# An antibody Fv against a Piscirickettsiaceae STAS domain protein

The starting design was an antibody Fv that sat across two helices and their neighbouring loops on a STAS domain-containing protein from Piscirickettsiaceae. All structures and binding effects described here were computed by a prediction model, not measured at the bench.

Target sequence: MNNFHAIHSGDTLTITLPRSFNMASYEAFNTAYQAGKGTTEYYVLDFAQTHHLDSAALGLLLLLREHLDGQGQRIKLINLSESVERTLHTAQFQTLFDIPELSTQV

Starting design: VH: QVQLRESGPGLVKPSQTLSLTCTVSGDSSNFNNYNWNWIRQRPGRGLEWIGYILPSGSTRYNPSLRSRIAISLETAKNQLSLRLSSVSAADTAIYYCAREVLVELSGGLGFLLDFWGQGTLVTVSS VL: DIQMTQSPSSLSASVGDRVTITCRASHNIDNSLNWYQQKPGKAPKLLIYAASNLASGVPSRFSGSGSRTDFTLTISSLQPEDFAAYYCQQDLNAPFTFGQGTRLEIK

Predicted structure:
Amino acid sequence: MNNFHAIHSGDTLTITLPRSFNMASYEAFNTAYQAGKGTTEYYVLDFAQTHHLDSAALGLLLLLREHLDGQGQRIKLINLSESVERTLHTAQFQTLFDIPELSTQV
Amino acid sequence: QVQLRESGPGLVKPSQTLSLTCTVSGDSSNFNNYNWNWIRQRPGRGLEWIGYILPSGSTRYNPSLRSRIAISLETAKNQLSLRLSSVSAADTAIYYCAREVLVELSGGLGFLLDFWGQGTLVTVSS
Amino acid sequence: DIQMTQSPSSLSASVGDRVTITCRASHNIDNSLNWYQQKPGKAPKLLIYAASNLASGVPSRFSGSGSRTDFTLTISSLQPEDFAAYYCQQDLNAPFTFGQGTRLEIK
Repeated sequence: MNNFHAIHSGDTLTITLPRSFNMASYEAFNTAYQAGKGTTEYYVLDFAQTHHLDSAALGLLLLLREHLDGQGQRIKLINLSESVERTLHTAQFQTLFDIPELSTQV
Repeated sequence: QVQLRESGPGLVKPSQTLSLTCTVSGDSSNFNNYNWNWIRQRPGRGLEWIGYILPSGSTRYNPSLRSRIAISLETAKNQLSLRLSSVSAADTAIYYCAREVLVELSGGLGFLLDFWGQGTLVTVSS
Repeated sequence: DIQMTQSPSSLSASVGDRVTITCRASHNIDNSLNWYQQKPGKAPKLLIYAASNLASGVPSRFSGSGSRTDFTLTISSLQPEDFAAYYCQQDLNAPFTFGQGTRLEIK
């Protein structure tokens, strides 16, 4: 069972990601963020439960970014495990998304 | 082909700072495509991870050593360094640097230490 | 810290034997387990990553299995060059801890 939870609060949609975020997550993830179309300005992806992601998961993140016309500053990734943080940093995702734990202060 | 080579003094006195350099040469033409690790092997003990550094300069250290470690990059020279302060006989070890690469795995993305230096022995003695 | 316990600590075997070495993690590490080989006076060399994947250039007589907390390295037909020390390592959470090692010797 995918433990996707989506909570709307104002103009922000918060999506809690599952323990393994991979290609099997595609439909649930797509459904979760598509539900925010028209009303959501900011997307928060909560990795608190997430231990593993694969290259397909990186692609799913990029699809969300594409859904927002490349406006990655509207997507915030939070509560990264050390493993996930290192993966995203190595892939240079801090240049594509708002990742507070990897951001140098502007 | 990639080569890593550790260098530094073989003998360090107690309470001083151990300083090592790892020089990367060969086909590893983009130092910034990889993460870099230090590992040591103390006499009669197994391998012990010391820490890593990312191309951005971001570091992560073994908590048991964290207050005494500094890892840094000298990208223009394809070098990384390790400083370990306030050494004692317990820090006598062979020190290795290693390259870390991100790979796709059946269970997800992971990191491998695919190339290691030959190691350098550091003895802490009066 | 996640502790890694290898068994046995040493092992004597003959060329051609099938050898197994086990590694147990104190916590569920899923498949975040690597195996290294270290010959005397040499640096460790990666053999197996993510519990079961052969590293580049590693002979097919080496295999890894297991998940969660219990892992096994197998050498199906021991060769003279396989006499070495073997280490498991978890890479899920820092500090990335190693097992204490298994010394494989010629009988």

Binder residues carry H: or L: for the heavy or light chain, each numbered sequentially. Residues without a prefix belong to the target.

Arg86 lay at the centre of the site, surrounded by H:Tyr52, H:Phe111 and L:Phe96 and salt-bridged to H:Glu100. Along the same helix, H:Arg60 paired with Glu82 and Glu85, H:Leu54 and H:Ser56 met His89, and H:Asn35 hydrogen-bonded to Thr90. CDR-H3 also reached a second patch, from Leu53 to Leu58, while L:Asp30 engaged Arg19 and His52.

Each trial was built on and compared with the reference, the best design up to that point.

## CDR-H3 and the surrounding loops

Trial 1 combined H:G107A with L:D91G, and computed binding went down sharply. H:Gly107 had only grazed His52, as L:Asp91 had Arg86, yet the variant could not be placed reliably. Both replacements alter backbone freedom, so loop shape may have suffered.

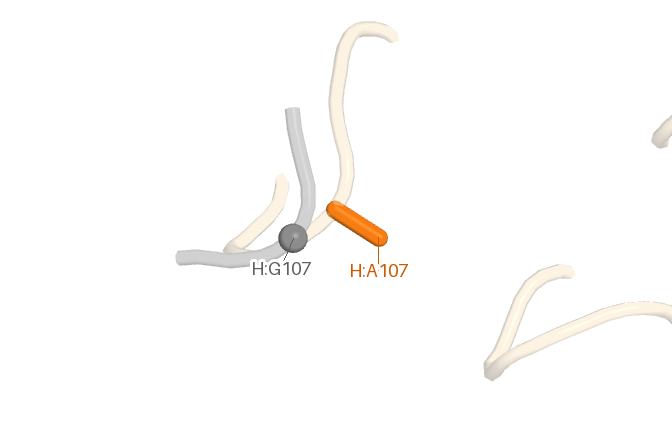
H:G107A is shown with the old residue in gray and the new in orange; target residues, blue in the close-ups, are too distant to appear here. The close-ups each come from a single predicted structure, whose polar contacts are dashed; the discussion ignores those that don't recur across predictions.

In trial 2, H:G108H with L:D91T underperformed badly in silico. The original residues had made marginal contacts, H:Gly108 with Leu53 and Asp54 and L:Asp91 with Arg86, and no trustworthy complex emerged without them. Crowding in CDR-H3 or the loss of a negative charge near Arg86 could have been responsible.

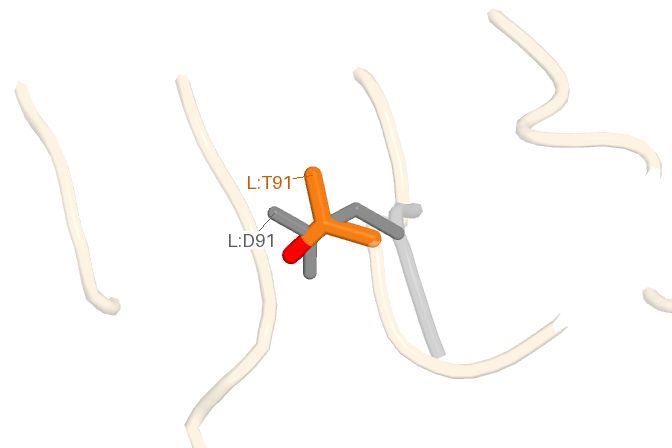
L:D91T is shown with the variant laid onto the earlier pose and no target residue within drawing range.

Trial 3 introduced H:Y52W and H:E104Y, and computed binding fell steeply. The tyrosine had rested against Arg86, and the glutamate had hydrogen-bonded to Ser55. The larger rings may not have fitted, but the new pose was too uncertain to tell.

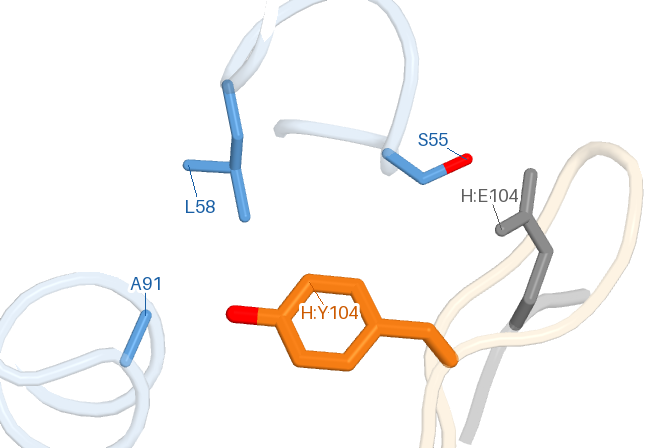
H:E104Y is shown with target Ser55, Leu58 and Ala91.

With H:S56K and L:D30E, trial 4 greatly underperformed the reference in silico. H:Ser56 had hydrogen-bonded to His89, while L:Asp30 had bonded to His52 and formed a salt bridge with Arg19. The variant had no dependable placement, perhaps because longer side chains overshot these short polar contacts.

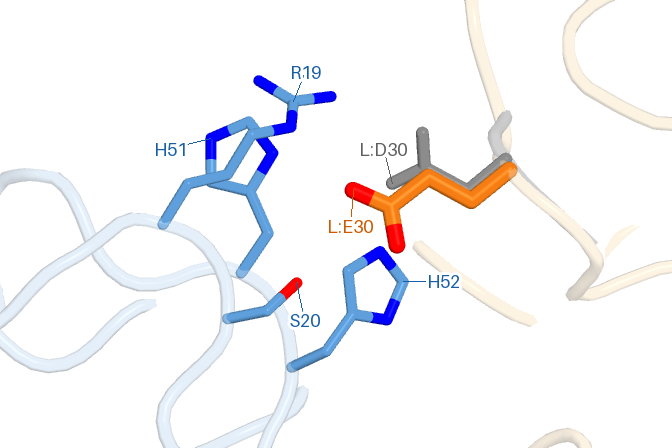
L:D30E is shown laid onto the earlier pose, beside target Arg19, Ser20, His51 and His52.

## The heavy-chain periphery

Trial 5 tested H:L105I alone, and computed binding went down. The leucine had no consistent target partner, and with isoleucine the docking became uncertain. The contacts did not explain the loss.

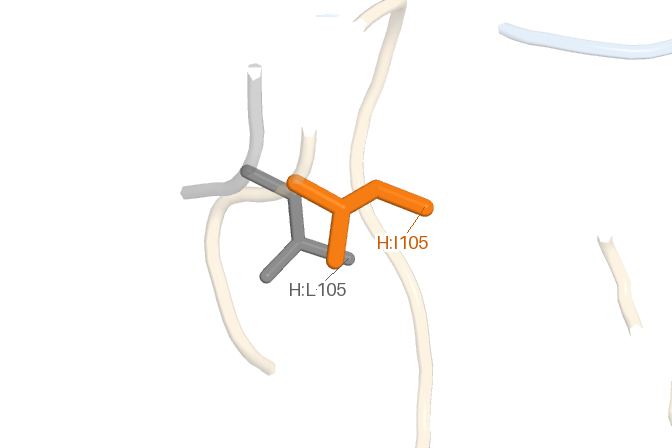
H:L105I is shown with no target residue near enough to draw.

H:Y61I, in trial 6, also underperformed in silico. This CDR-H2 tyrosine had made no stable contact either, and the variant's position was unresolved, leaving the cause open.

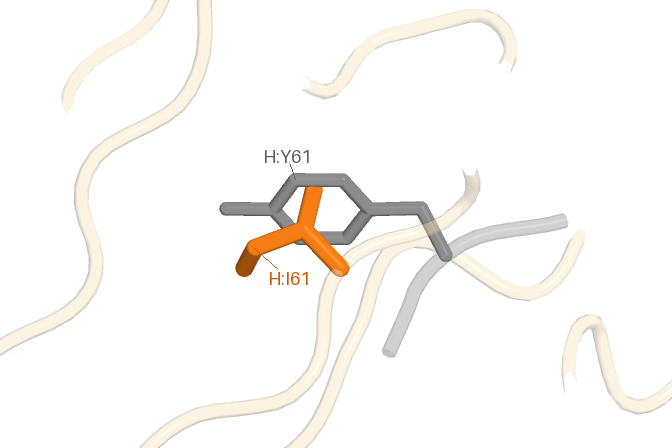
H:Y61I is shown without target residues, none being close enough.

## Along the helix from Glu82 to Thr90

Trial 7 made the replacement L:F96I, and computed binding went up. Phenylalanine had lain against Arg86, whereas isoleucine hardly reached it. Meanwhile H:Tyr52 gained packing against Glu82 and the L:Leu92 backbone bonded to Ser83, although H:Arg60 lost its salt bridge to Glu82. The smaller side chain may have let neighbouring loops settle against the helix. This variant became the reference.

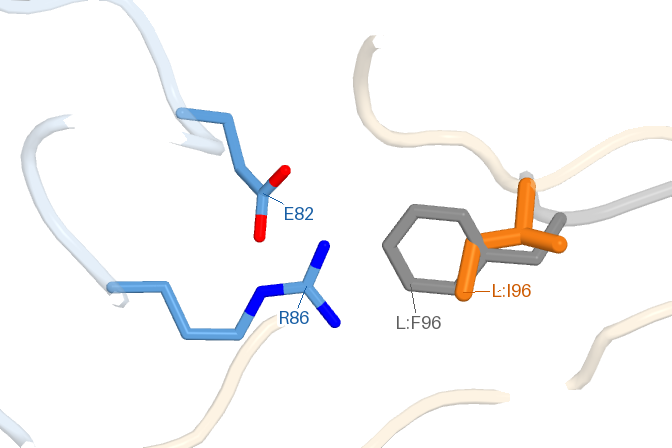
L:F96I is shown with target Glu82 and Arg86.

Trial 8 paired H:Y52F with L:D30V and underperformed by a wide margin in silico. In the reference, H:Tyr52 hydrogen-bonded to Glu82, and L:Asp30 still held Arg19 and His52. Both replacements removed the polar groups needed for those bonds, plausibly explaining why no convincing pose remained, though their effects could not be separated.

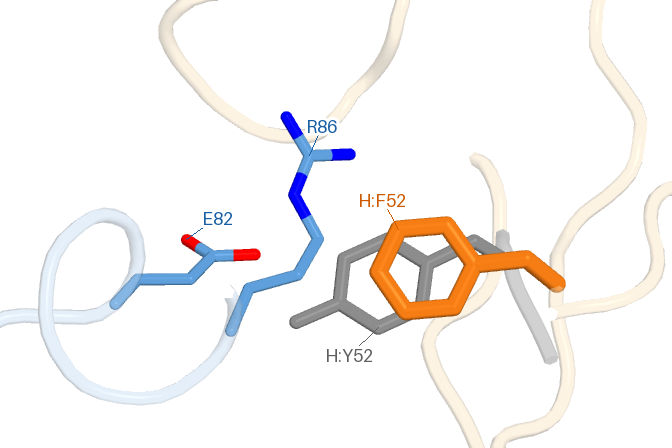
H:Y52F is shown with target Glu82 and Arg86.

In trial 9, H:P55Q outperformed the reference in silico. Proline had no steady partner, but glutamine hydrogen-bonded to the Thr90 backbone. L:Asn93 also gained a bond to Ser83, while H:Glu100 lost its packing against Arg86. An amide suits the exposed backbone groups near a helix end, which may explain the gain. The replacement was carried forward with L:F96I.

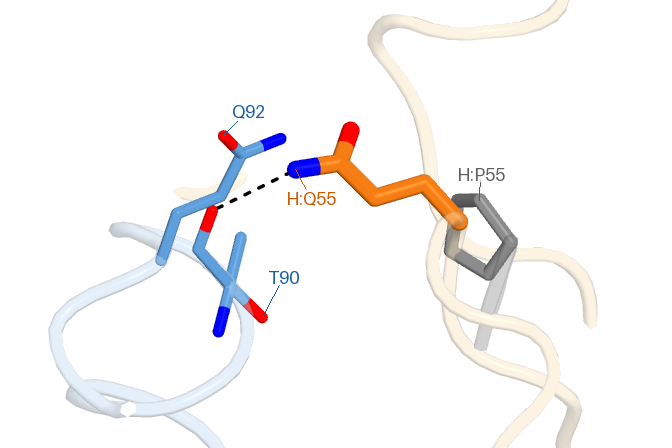
H:P55Q is shown with target Thr90 and Gln92.

H:Y52S and H:S56P, together in trial 10, sent computed binding far down. The tyrosine had contacted Glu82 and Arg86, and H:Ser56 had bonded to and rested against His89; the variant could not be docked with confidence. Serine lacks tyrosine's reach and proline has no hydroxyl, so either could have loosened CDR-H2.

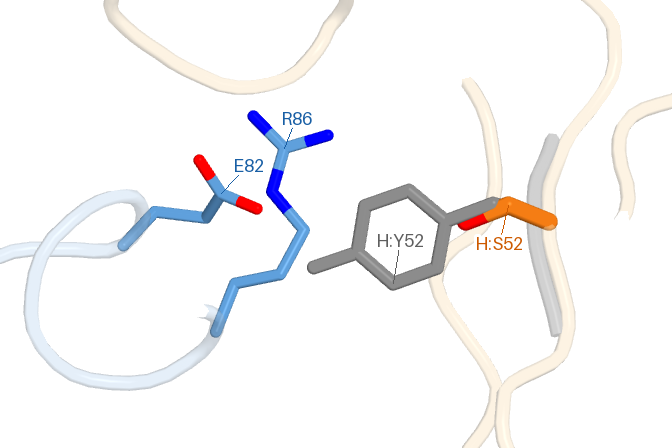
H:Y52S is shown laid onto the earlier pose, with target Glu82 and Arg86.

## CDR-H3 beside Ser55

Trial 11 combined H:L105I with H:G110Y, and computed binding went up substantially. Neither position held a consistent target contact before or after, but the pose shifted. H:Gly107 gained a backbone-to-backbone hydrogen bond with Ser55, and H:Ser58 bonded to Glu85. H:Glu104 traded a bond to the Ser55 backbone for packing against that residue and escaped the like charge of Asp54, while H:Leu102 left Thr87.

The benefit was probably indirect, through a reshaped loop. H:L105I alone had underperformed, but on an earlier reference, and H:G110Y was never tested alone, so the credit belonged to the pair. Both entered the reference.

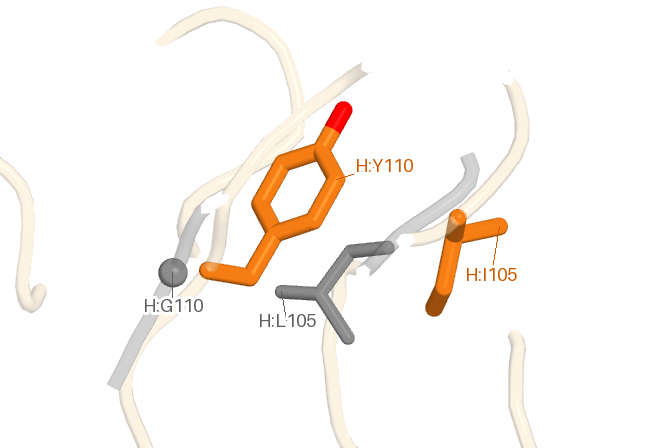
H:L105I and H:G110Y are shown with the old binder laid onto the new pose and no target residue close enough to draw.

## CDR-H2 around Arg86

In trial 12, H:Y52R underperformed in silico. Arginine replaced the hydrogen bond to Glu82 with a salt bridge and still lay against Arg86, but that brought two positive charges together. The L:Asp91 backbone also lost its bond to Arg86. Repulsion may have outweighed the new ion pair.

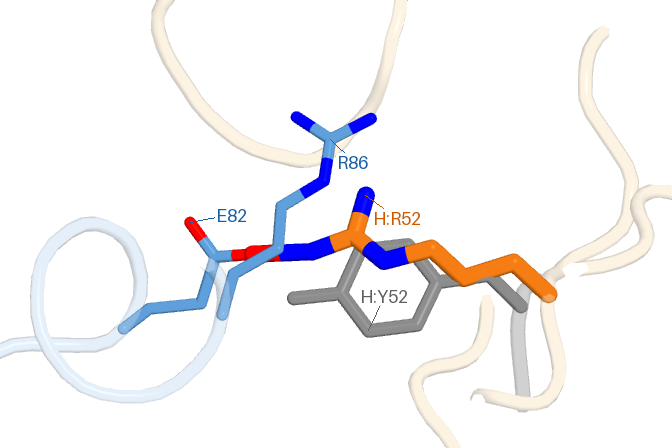
H:Y52R is shown with target Glu82 and Arg86.

Trial 13 tested H:L54N, and computed binding dropped a long way. Leucine had packed against both Arg86 and His89, whereas asparagine kept only His89. H:Ser56 lost its packing with His89, and the L:Ala94 backbone its bond to Glu82. A nonpolar side chain seemed better suited to spanning the arginine's aliphatic stem and the histidine ring.

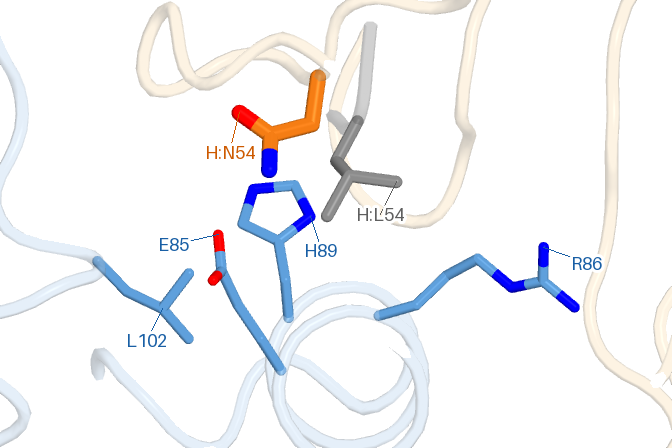
H:L54N is shown with target Glu85, Arg86, His89 and Leu102.

## Heavy-chain contacts across both helices

H:L109K, in trial 14, underperformed heavily in silico. Leucine had covered Asp54, Ser55 and Leu58. Lysine kept the first two, reached Thr87 and made hydrogen bonds with Leu53 and Ser55, but gave up Leu58. H:Gly107 lost its bonds to Ser55, H:Ser58 released Glu85, and H:Glu104 again approached Asp54. The added polar contacts apparently could not repay the lost hydrophobic packing and disturbed loop.

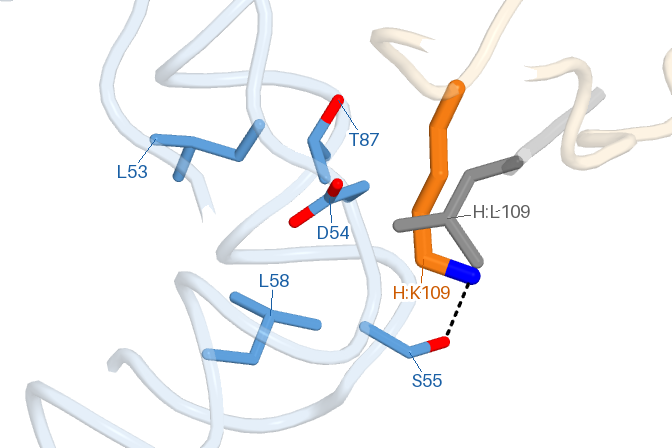
H:L109K is shown with target Leu53, Asp54, Ser55, Leu58 and Thr87.

Trial 15 joined H:S58M with H:F111I, and computed binding went down steeply. Methionine exchanged serine's hydrogen bond to Glu85 for packing against Glu85, His89 and Leu102. Isoleucine retained phenylalanine's contact with Arg86 but not with Thr90, and the L:Asp91 backbone bond to Arg86 disappeared. Either replacement could have caused the decline.

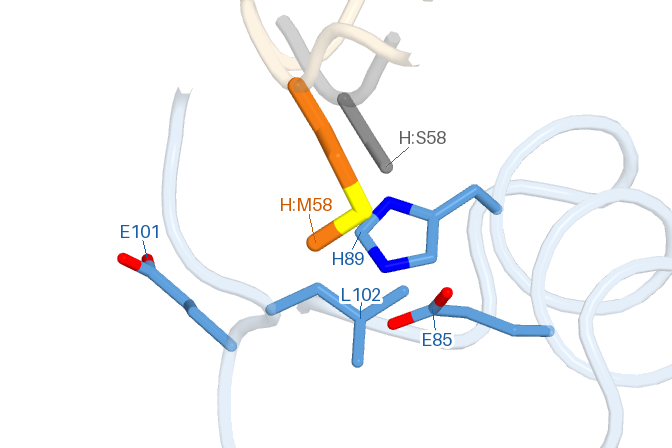
H:S58M is shown with target Glu85, His89, Glu101 and Leu102.

With H:G107N, trial 16 underperformed in silico. Glycine's backbone bonds to Ser55 gave way to a glancing contact with His52. New contacts from H:Glu104, H:Tyr110 and H:Phe111 came with losses between H:Ser58 and Glu85, H:Leu109 and Ser55, and L:Leu92 and His52. Glycine probably allowed a close backbone approach that a side chain hindered.

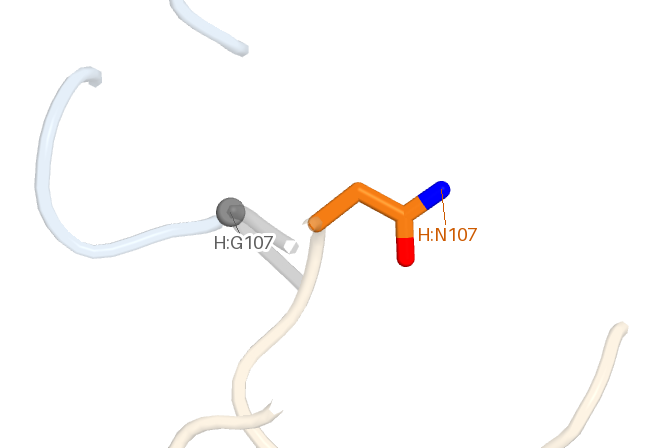
H:G107N is shown with the old binder laid onto the new pose and no target residue in drawing range.

## The whole interface

The best design came from trial 11 and carried L:F96I, H:P55Q, H:L105I and H:G110Y. It far outperformed the starting design in silico, with a confidently predicted interface that also extended to Thr104, Gln105 and Val106.

Final design: VH: QVQLRESGPGLVKPSQTLSLTCTVSGDSSNFNNYNWNWIRQRPGRGLEWIGYILQSGSTRYNPSLRSRIAISLETAKNQLSLRLSSVSAADTAIYYCAREVLVEISGGLYFLLDFWGQGTLVTVSS VL: DIQMTQSPSSLSASVGDRVTITCRASHNIDNSLNWYQQKPGKAPKLLIYAASNLASGVPSRFSGSGSRTDFTLTISSLQPEDFAAYYCQQDLNAPITFGQGTRLEIK

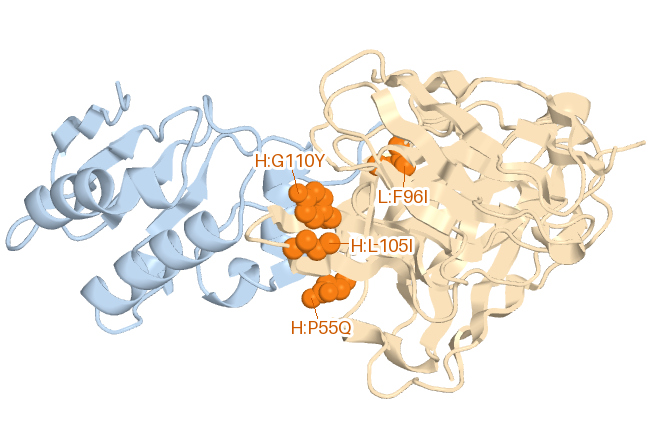
The final complex is shown with the target pale blue, the binder pale orange and the side chains that differ from the start as orange spheres.

The predictions favoured enclosing Arg86 with aromatic and aliphatic side chains at H:Tyr52, H:Leu54 and H:Phe111, alongside acidic partners at H:Glu100 and L:Asp91. Isoleucine was preferred to phenylalanine at L:96. Polar groups lined the rest of that helix: the H:Tyr52 hydroxyl at Glu82, H:Ser58 and H:Arg60 at Glu85, H:Ser56 at His89, and H:Asn35 and H:Gln55 at Thr90. Around Ser55, they favoured glycine at H:107 and hydrophobic leucine at H:109, with the H:Ile105 and H:Tyr110 pair apparently supporting the loop indirectly.

Single replacements argued against a positive charge at H:52 or H:109, a small polar residue at H:54 and added bulk at H:107. Warnings about L:Asp30, L:Asp91, H:Ser56, H:Ser58, H:Glu104, H:Gly108 and H:Phe111 rested on paired replacements and were less certain. An extra salt bridge or hydrogen bond did not raise predicted binding when it came with nearby like charges or lost hydrophobic packing.